A nanobody against phosphoribosyl-AMP cyclohydrolase

Let's begin with a phenylalanine, the only aromatic residue in the patch we are aiming at. It sits in a loop beside two stretches of helix on our target, phosphoribosyl-AMP cyclohydrolase, an enzyme of histidine biosynthesis. Every structure and binding change here is a computational prediction, not an observation.

Here is the target: MTTAPSSIPSPEARAKFLAATRFNRDGLVPVIAQAEGSGEVLMMAWANAEALEETLATGRVVYFSRSRNALWRKGETSGQVQHLVDLRLDCDGDTVLAIVKQTGVACHTGRRSCFFQALRDGELTPITQPEADPEALYGHAHGH

And here is the starting binder, a nanobody of 112 residues: EVQLVESGGGLVQAGGSLRLSCVASGINFRLDNMAWYRQPPGNERDWVATIFTGGTQYADSVKGRFTVSRDNAKNTLYLQMNSLEPEDTATYYCWDYRQRIWGQGTLVTVSS

Co-folded model of the target and the binder:
Amino acid sequence: MTTAPSSIPSPEARAKFLAATRFNRDGLVPVIAQAEGSGEVLMMAWANAEALEETLATGRVVYFSRSRNALWRKGETSGQVQHLVDLRLDCDGDTVLAIVKQTGVACHTGRRSCFFQALRDGELTPITQPEADPEALYGHAHGH
Amino acid sequence: EVQLVESGGGLVQAGGSLRLSCVASGINFRLDNMAWYRQPPGNERDWVATIFTGGTQYADSVKGRFTVSRDNAKNTLYLQMNSLEPEDTATYYCWDYRQRIWGQGTLVTVSS
């Protein structure tokens, strides 16, 4: 079985993936992004059926922003895109694993992974440092 | 309880048109992703079309001939089928991705 979609799946194949996905009551499914090669878990976010369809149809990972109630095309503004290598369902179909080639960093803190706070010796301790200036990447609001 | 009821099927000659309806109870269609499937006699259910919030997708076999739409005020999904072919003969079902439910189906028979 081919695990790396080097070409865009047909509309019929995409529909099969969507039909197998068990969305929650809000029409959402959690998506875990994992780096190809290293296996590093980069982030977790939510997707609706439209986000998954666009992910499969474009080869770029698309999420759904609950706070904005809109599609979130990861990296569209910053250039920190996630190029899809493979999209997988867990055994129940209620969690999605996206194997990606991440351009730059996945986290708005400038870290490659959002999972950097670890319990160490009774403290919540950052175990990685920013690799990129978050202000430069994401255009955070300047002081007013 | 969510329920889907399809209607509008019937016998039609090749080249003809039909409009199918799927009325939903207990679903908010403005945010839902809905699809049409069809099951030809003796075969598996095949995907036909999906309507998303921001767009539509069609199986290659129906592209250009079928149009999916919805009327949120009536909680109704539609499938407009034009230029019908005998190969379109099937029971047509609507599907709600969120609730993962089917309707009872409506039979379309296209005679040559």

Numbering runs sequentially along each chain, with no antibody scheme. In the binder's framework, Trp47 and Asp60 meet the target helix around Glu12. From the second binding loop, CDR2, Phe52 reaches target Leu18 on that helix and Ala49, Glu50 and Glu53 on the other. From CDR3, Tyr97, Arg98 and Arg100 line the target between Leu18 and Gly27, a stretch that includes our phenylalanine, Phe23. Each variant is made from the running best and compared with it.

Variant 1. Our first entry is Y97W with R100E, both in CDR3. Predicted verdict: a greatly impaired binder. Beforehand, Tyr97 rests against target Leu18, Ala19 and Phe23, and Arg100 hydrogen-bonds to the backbone of target Ala19 and Thr21. Afterward, the binder cannot be placed reliably. You might expect glutamate to suit the nearby target Arg22, but it cannot donate hydrogen bonds to backbone carbonyls. That loss may matter, as may the larger ring at 97.

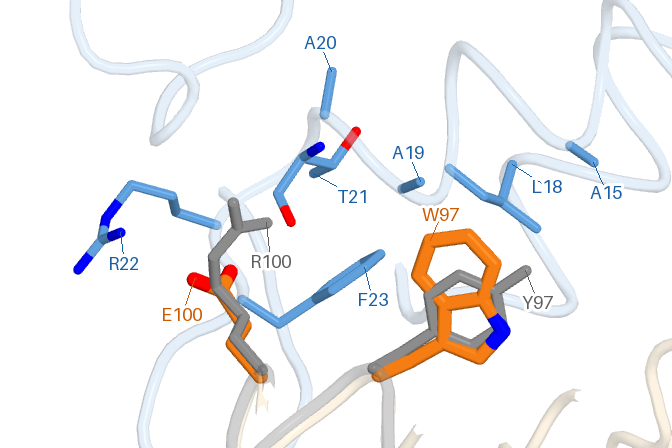
Y97W and R100E laid onto the earlier pose near target Leu18, Ala19, Arg22 and Phe23, with old side chains gray, new ones orange and target residues blue. Throughout, dashed lines are the polar contacts of just the one model drawn; only those that persist from model to model count as bonds in the text.

Variant 2. Outcome of F52I, T53I, G54S and Y97I: a strongly destabilized complex is predicted, with no dependable binding geometry. Binder Phe52 and Tyr97 both lie against target Leu18, and the shorter, branched isoleucines may fit that surface poorly. The other changes sit beside target Glu50, and we cannot separate their effects.

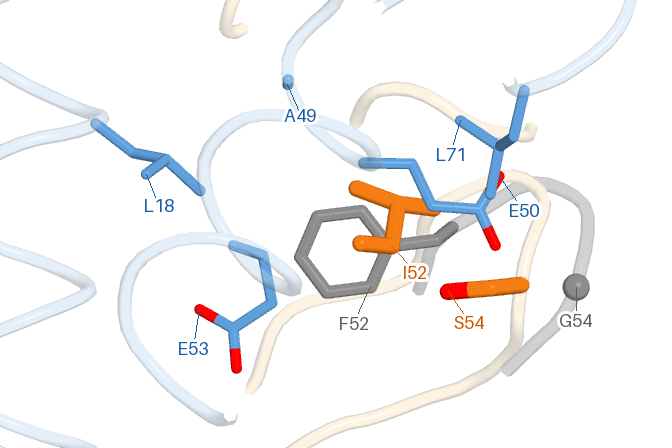
F52I and G54S overlaid on the earlier pose, beside target Leu18, Ala49, Glu50 and Glu53.

Variant 3. Introduced into the binder, N33T, G54L, Y58R and Y97R give a predicted affinity that is severely compromised. Originally, Asn33 in CDR1 touches target Ala49, the Gly54 backbone bonds to target Glu50, and Tyr58 grazes target Pro11. The new arrangement is uncertain. One plausible cost is putting charged Arg97 against the target's nonpolar Leu18 and Phe23.

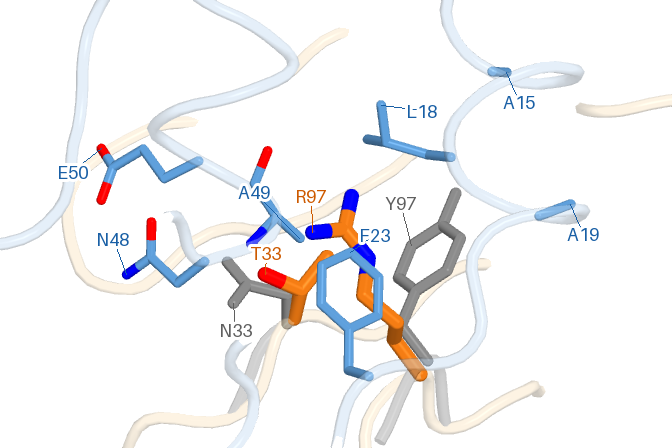
Y97R and N33T on the earlier pose, with target Leu18, Phe23 and Ala49.

Variant 4. The entry here is N33S with T53N. Predicted verdict: an improved binder. Where Asn33 sat against target Ala49, the smaller serine only brushes Ala49 and Glu50. Binder Asn53, like the threonine before it, hardly reaches target Glu50, and binder Ala59 loses its packing against target Glu12. These contacts don't explain the gain. Both changes go forward in the new running best.

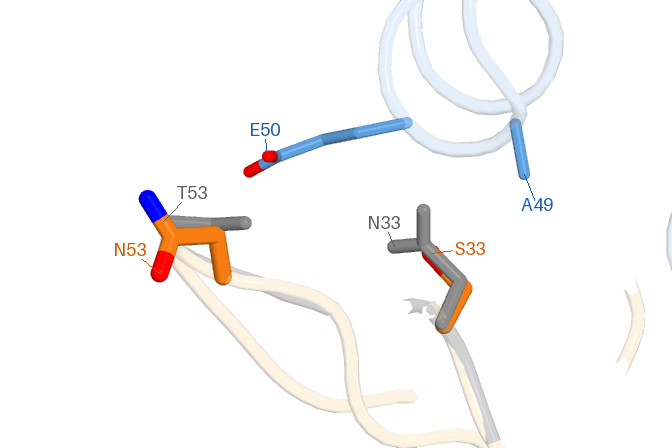
N33S and T53N beside target Ala49 and Glu50.

Variant 5. Outcome of F52Y, N53S, Q57E and Y97N: the modelled complex is greatly destabilized, and no trustworthy placement emerges. Binder Gln57 had hydrogen-bonded to target Arg14 while lying against target Glu53, so a glutamate there would face repulsion as well as attraction. The changes at 52 and 97 also bring polar groups toward target Leu18, which may spoil the nonpolar packing.

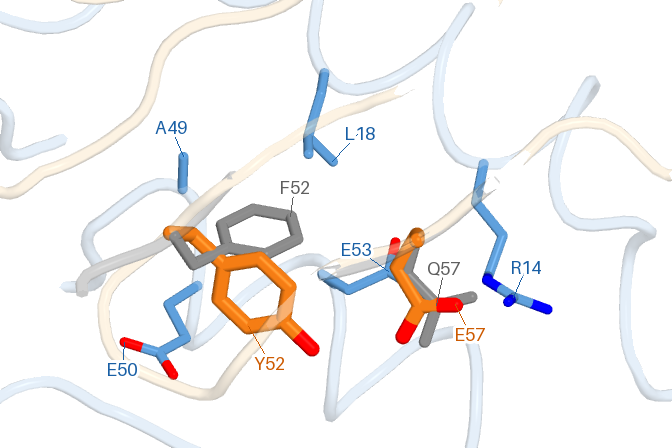
F52Y and Q57E superimposed on the earlier pose, near target Arg14, Leu18 and Glu53.

Variant 6. With M34L, G54S, Q57V and Q99L introduced, predicted affinity is improved. Ser54 keeps the backbone hydrogen bond that glycine made to target Glu50 and adds another through its hydroxyl, a good partner for a carboxylate. Val57 gives up the bond to target Arg14 and only skims Pro11, Arg14 and Glu53. Binder positions 34 and 99 make no lasting contact before or after. The serine is a tempting explanation, but it isn't tested alone. All four changes join the running best.

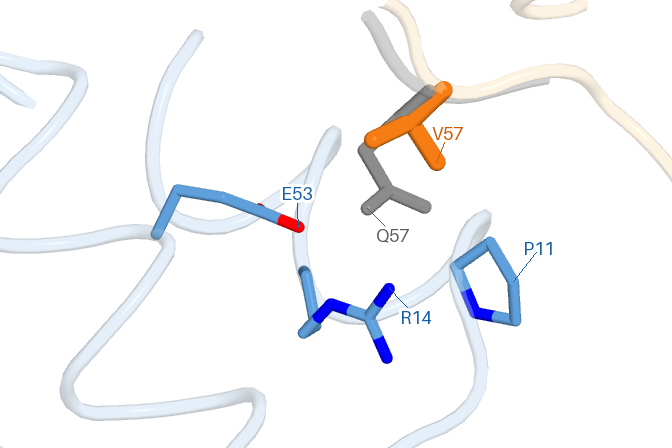
Q57V among target Pro11, Arg14 and Glu53.

Variant 7. Now the entry is F52Y with R100I. Predicted verdict: a severely impaired binder, with no settled position on the target. Isoleucine's side chain cannot replace the bonds from Arg100 to the target backbone. Tyrosine adds just a hydroxyl to Phe52, but that ring lies against both target helices and may have little room to spare. Either change could be responsible.

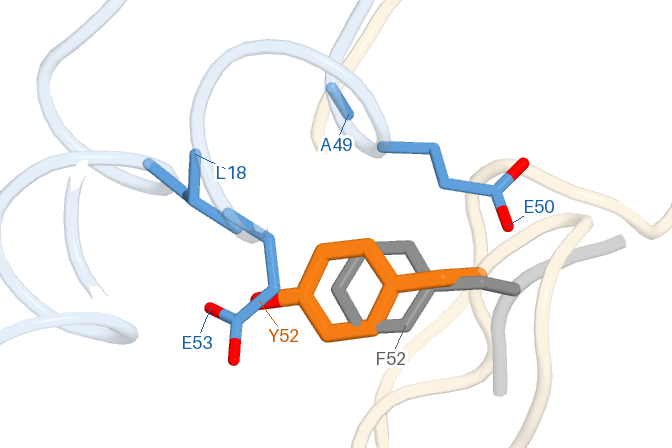
F52Y on the earlier pose, facing target Leu18, Ala49, Glu50 and Glu53.

Variant 8. Outcome of F52G, N53Q, S54T and R100Y: a large predicted destabilization. We have no reliable new structure, so let's reason from the old one. Glycine removes the ring that covers target Leu18 and Ala49, and tyrosine is unlikely to copy arginine's hold on target Ala19 and Thr21. The changes beside target Glu50 are chemically milder, though they may contribute.

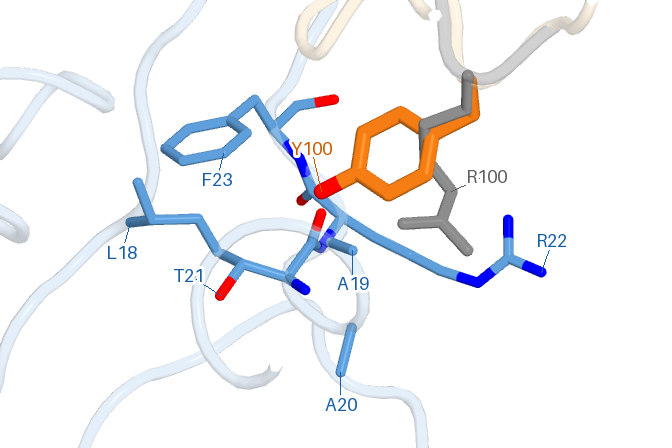
R100Y laid over the earlier pose, alongside target Ala19, Thr21 and Arg22.

Variant 9. Introduced together, R98K and R100K give a computed affinity that is compromised. In the running best, Arg98 bonds to the backbone of target Arg25 and lies along Arg25 and Gly27. Lys98 keeps that packing and adds target Asp26, but loses the hydrogen bond. Lys100 still bonds to the backbone of target Ala19 and Thr21. Since charge is preserved, I infer that arginine's shape or broader bonding group helps at one or both positions.

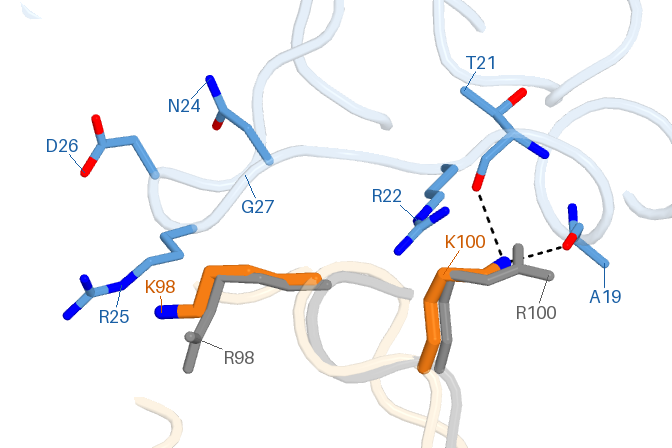
R98K and R100K with target Ala19, Thr21, Arg25, Asp26 and Gly27.

Variant 10. Our next entry is S54H with W95I. Predicted verdict: an impaired binder. His54 retains serine's hydrogen bonding to target Glu50 and also presses against it. In CDR3, Trp95 lightly touched target Ala19, whereas Ile95 has no consistent contact. The contacts offer little explanation. Perhaps tryptophan supports the loop's shape, but we cannot rule out the histidine.

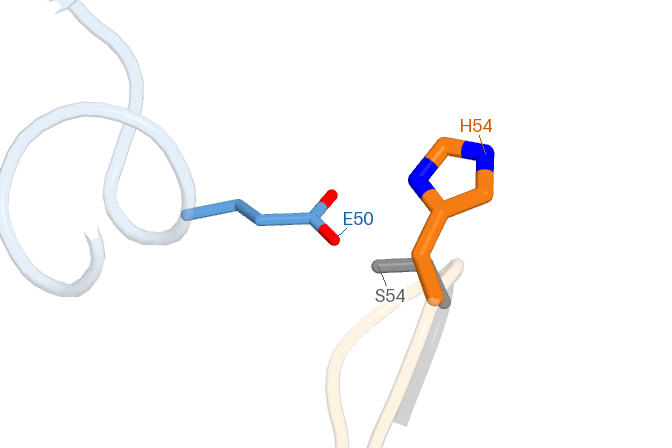
S54H next to target Glu50.

Variant 11. Outcome of S33G, F52P, S54D and Y58K: the complex is predicted to be far less stable, and its geometry is unresolved. Proline removes the Phe52 ring and constrains the backbone, while Asp54 puts a negative charge where serine bonded to target Glu50. Both look costly. Binder Ser33 and Tyr58 had only glancing contacts, though replacing them could alter the loops.

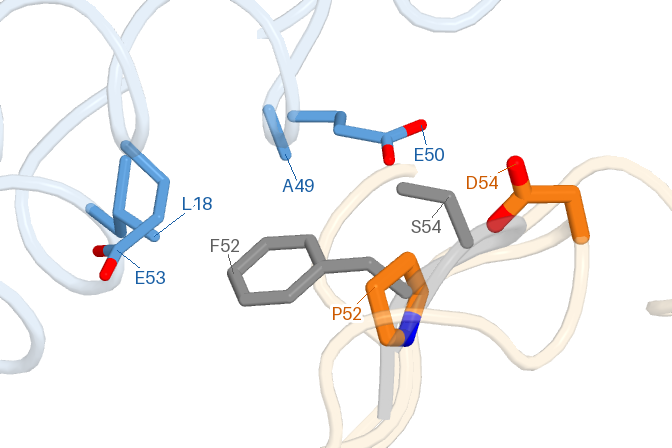
F52P and S54D overlaid on the earlier pose, near target Leu18, Glu50 and Glu53.

Variant 12. Put F52I and Y97W into the binder, and the expected affinity is badly compromised. No convincing bound arrangement remains. Both original residues contact target Leu18, and both replacements are still hydrophobic. So this patch seems to care about shape as well as greasiness, although we can't tell which change it tolerates less.

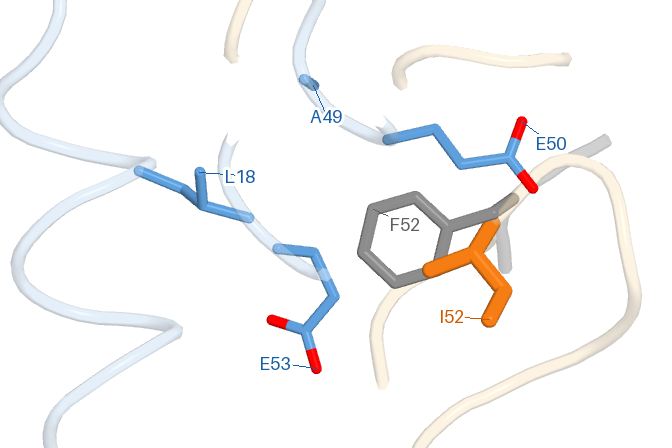
F52I on the earlier pose, with target Leu18, Ala49, Glu50 and Glu53.

Variant 13. This entry combines F52N, N53E, S54N and W95L. Predicted verdict: a greatly impaired binder that cannot be positioned with confidence. Small, polar Asn52 is probably a poor substitute for a ring against target Leu18, and the binder's new Glu53 would bring like charge near target Glu50. The Ser54 hydroxyl and Trp95 ring go too, so the cause may be shared.

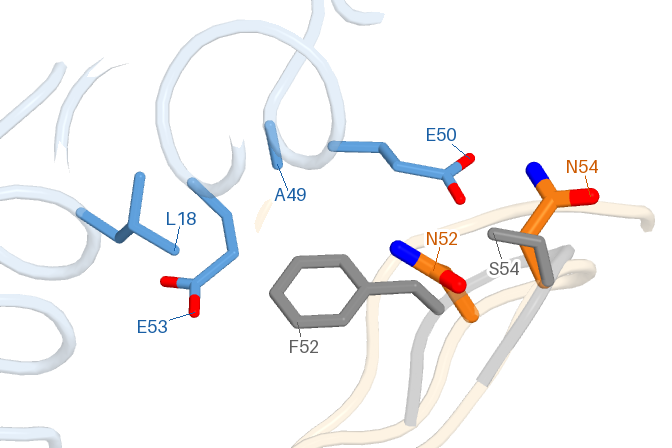
F52N and S54N superimposed on the earlier pose, beside target Leu18, Ala49 and Glu50.

Variant 14. Outcome of S54G and V57K: strong destabilization in the prediction, with no clear binding mode. Glycine gives up the hydroxyl bond to target Glu50, yet our earlier designs dock with glycine there. That points suspicion toward Lys57, which puts a long, positive side chain near target Arg14, even though the negative target Glu53 is also close.

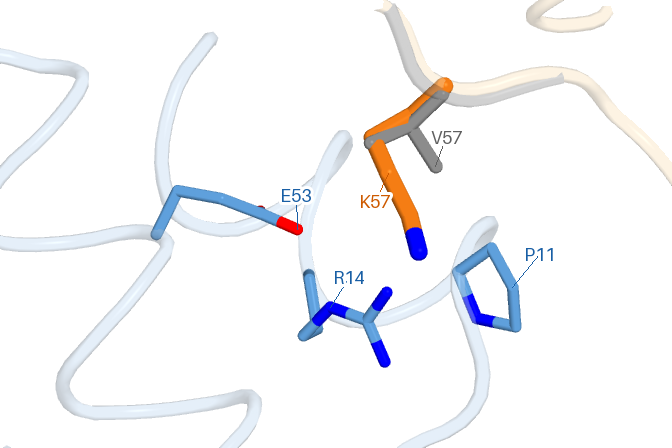
V57K laid onto the earlier pose, among target Pro11, Arg14 and Glu53.

Variant 15. Introduced into the binder, F52V, S54N, R98Y and R100W leave predicted affinity severely compromised. The new contacts can't be read reliably. Valine would cover less of the target helices than Phe52, and bulky aromatics replace the arginines that bonded to the backbone of target Ala19, Thr21 and Arg25. The CDR2 and CDR3 contacts may be suffering together.

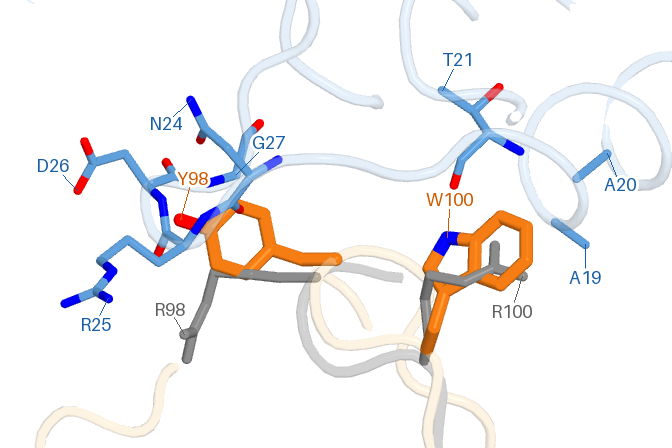
R98Y and R100W on the earlier pose, along target Ala19, Thr21, Arg25 and Gly27.

Variant 16. Here the entry is N53S with S54R. Predicted verdict: a roughly equivalent binder. Ser53 gains a hydrogen bond to target Glu50. Arg54 loses serine's side-chain bond to Glu50 but keeps the backbone bond, rests against that residue, and forms a salt bridge with target Glu54. It also approaches the like-charged target Arg73, and binder Arg98 loses its packing on target Arg25. Gains and costs seem to cancel, and the running best stays.

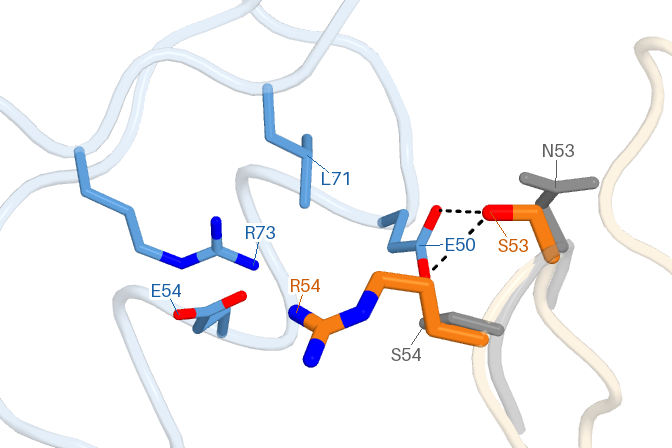
S54R and N53S with target Glu50, Glu54, Leu71 and Arg73.

Variant 17. Outcome of Y97L and R98V: predicted stability is about unchanged. Leu97 keeps contact with target Leu18 but lets go of Ala19 and Phe23. Val98 keeps target Gly27 and loses Arg25, including the backbone bond. Meanwhile, binder Val57 settles against target Glu53, which may compensate. Apparently neither the ring at 97 nor the charge at 98 is indispensable, but neither change is carried forward.

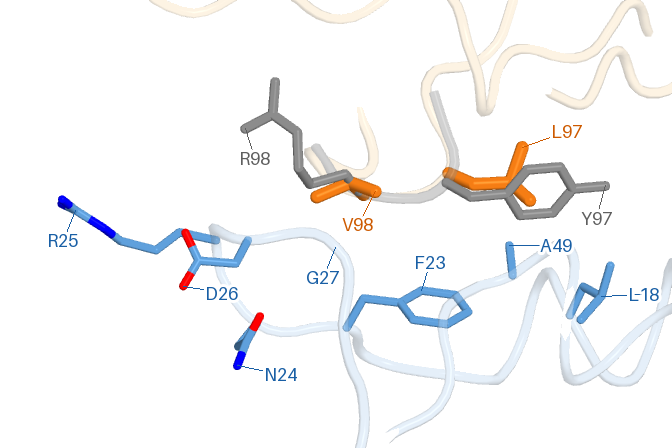
R98V and Y97L near target Leu18, Phe23, Arg25 and Gly27.

So the best design overall is variant 6, carrying N33S, M34L, T53N, G54S, Q57V and Q99L. It is predicted to bind far better than the starting nanobody, and its interface is modelled with confidence.

Here is its sequence: EVQLVESGGGLVQAGGSLRLSCVASGINFRLDSLAWYRQPPGNERDWVATIFNSGTVYADSVKGRFTVSRDNAKNTLYLQMNSLEPEDTATYYCWDYRLRIWGQGTLVTVSS

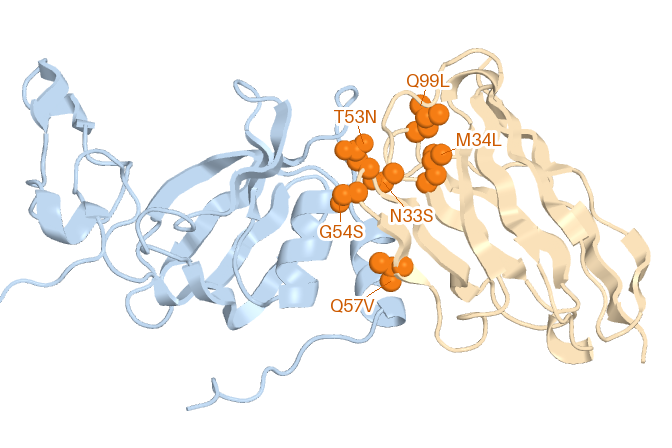
The whole final complex, with the target pale blue, the binder pale orange and side chains that differ from the start as orange spheres.

What does this target want? The predictions favor a nonpolar center around target Leu18, supplied by binder Phe52 and Tyr97, with leucine a workable alternative at 97 alongside Val98. They also favor Arg100 for bonding to the target backbone. Every variant that replaces Phe52 or Arg100 fares worse, although neither is ever changed alone. Framework Trp47 and Asp60 hold the edge near target Glu12 and remain untested.

Around that center, the predictions favor a hydrogen-bond donor toward target Glu50, such as binder Ser54, and an uncharged residue such as valine at 57. Ser33 and Asn53 help as a pair, and Arg98 suits the target loop without appearing essential. They argue against acidic side chains beside target Glu50, polar or charged ones against target Leu18, and assuming that a similar side chain will do the same job at binder positions 52 and 100.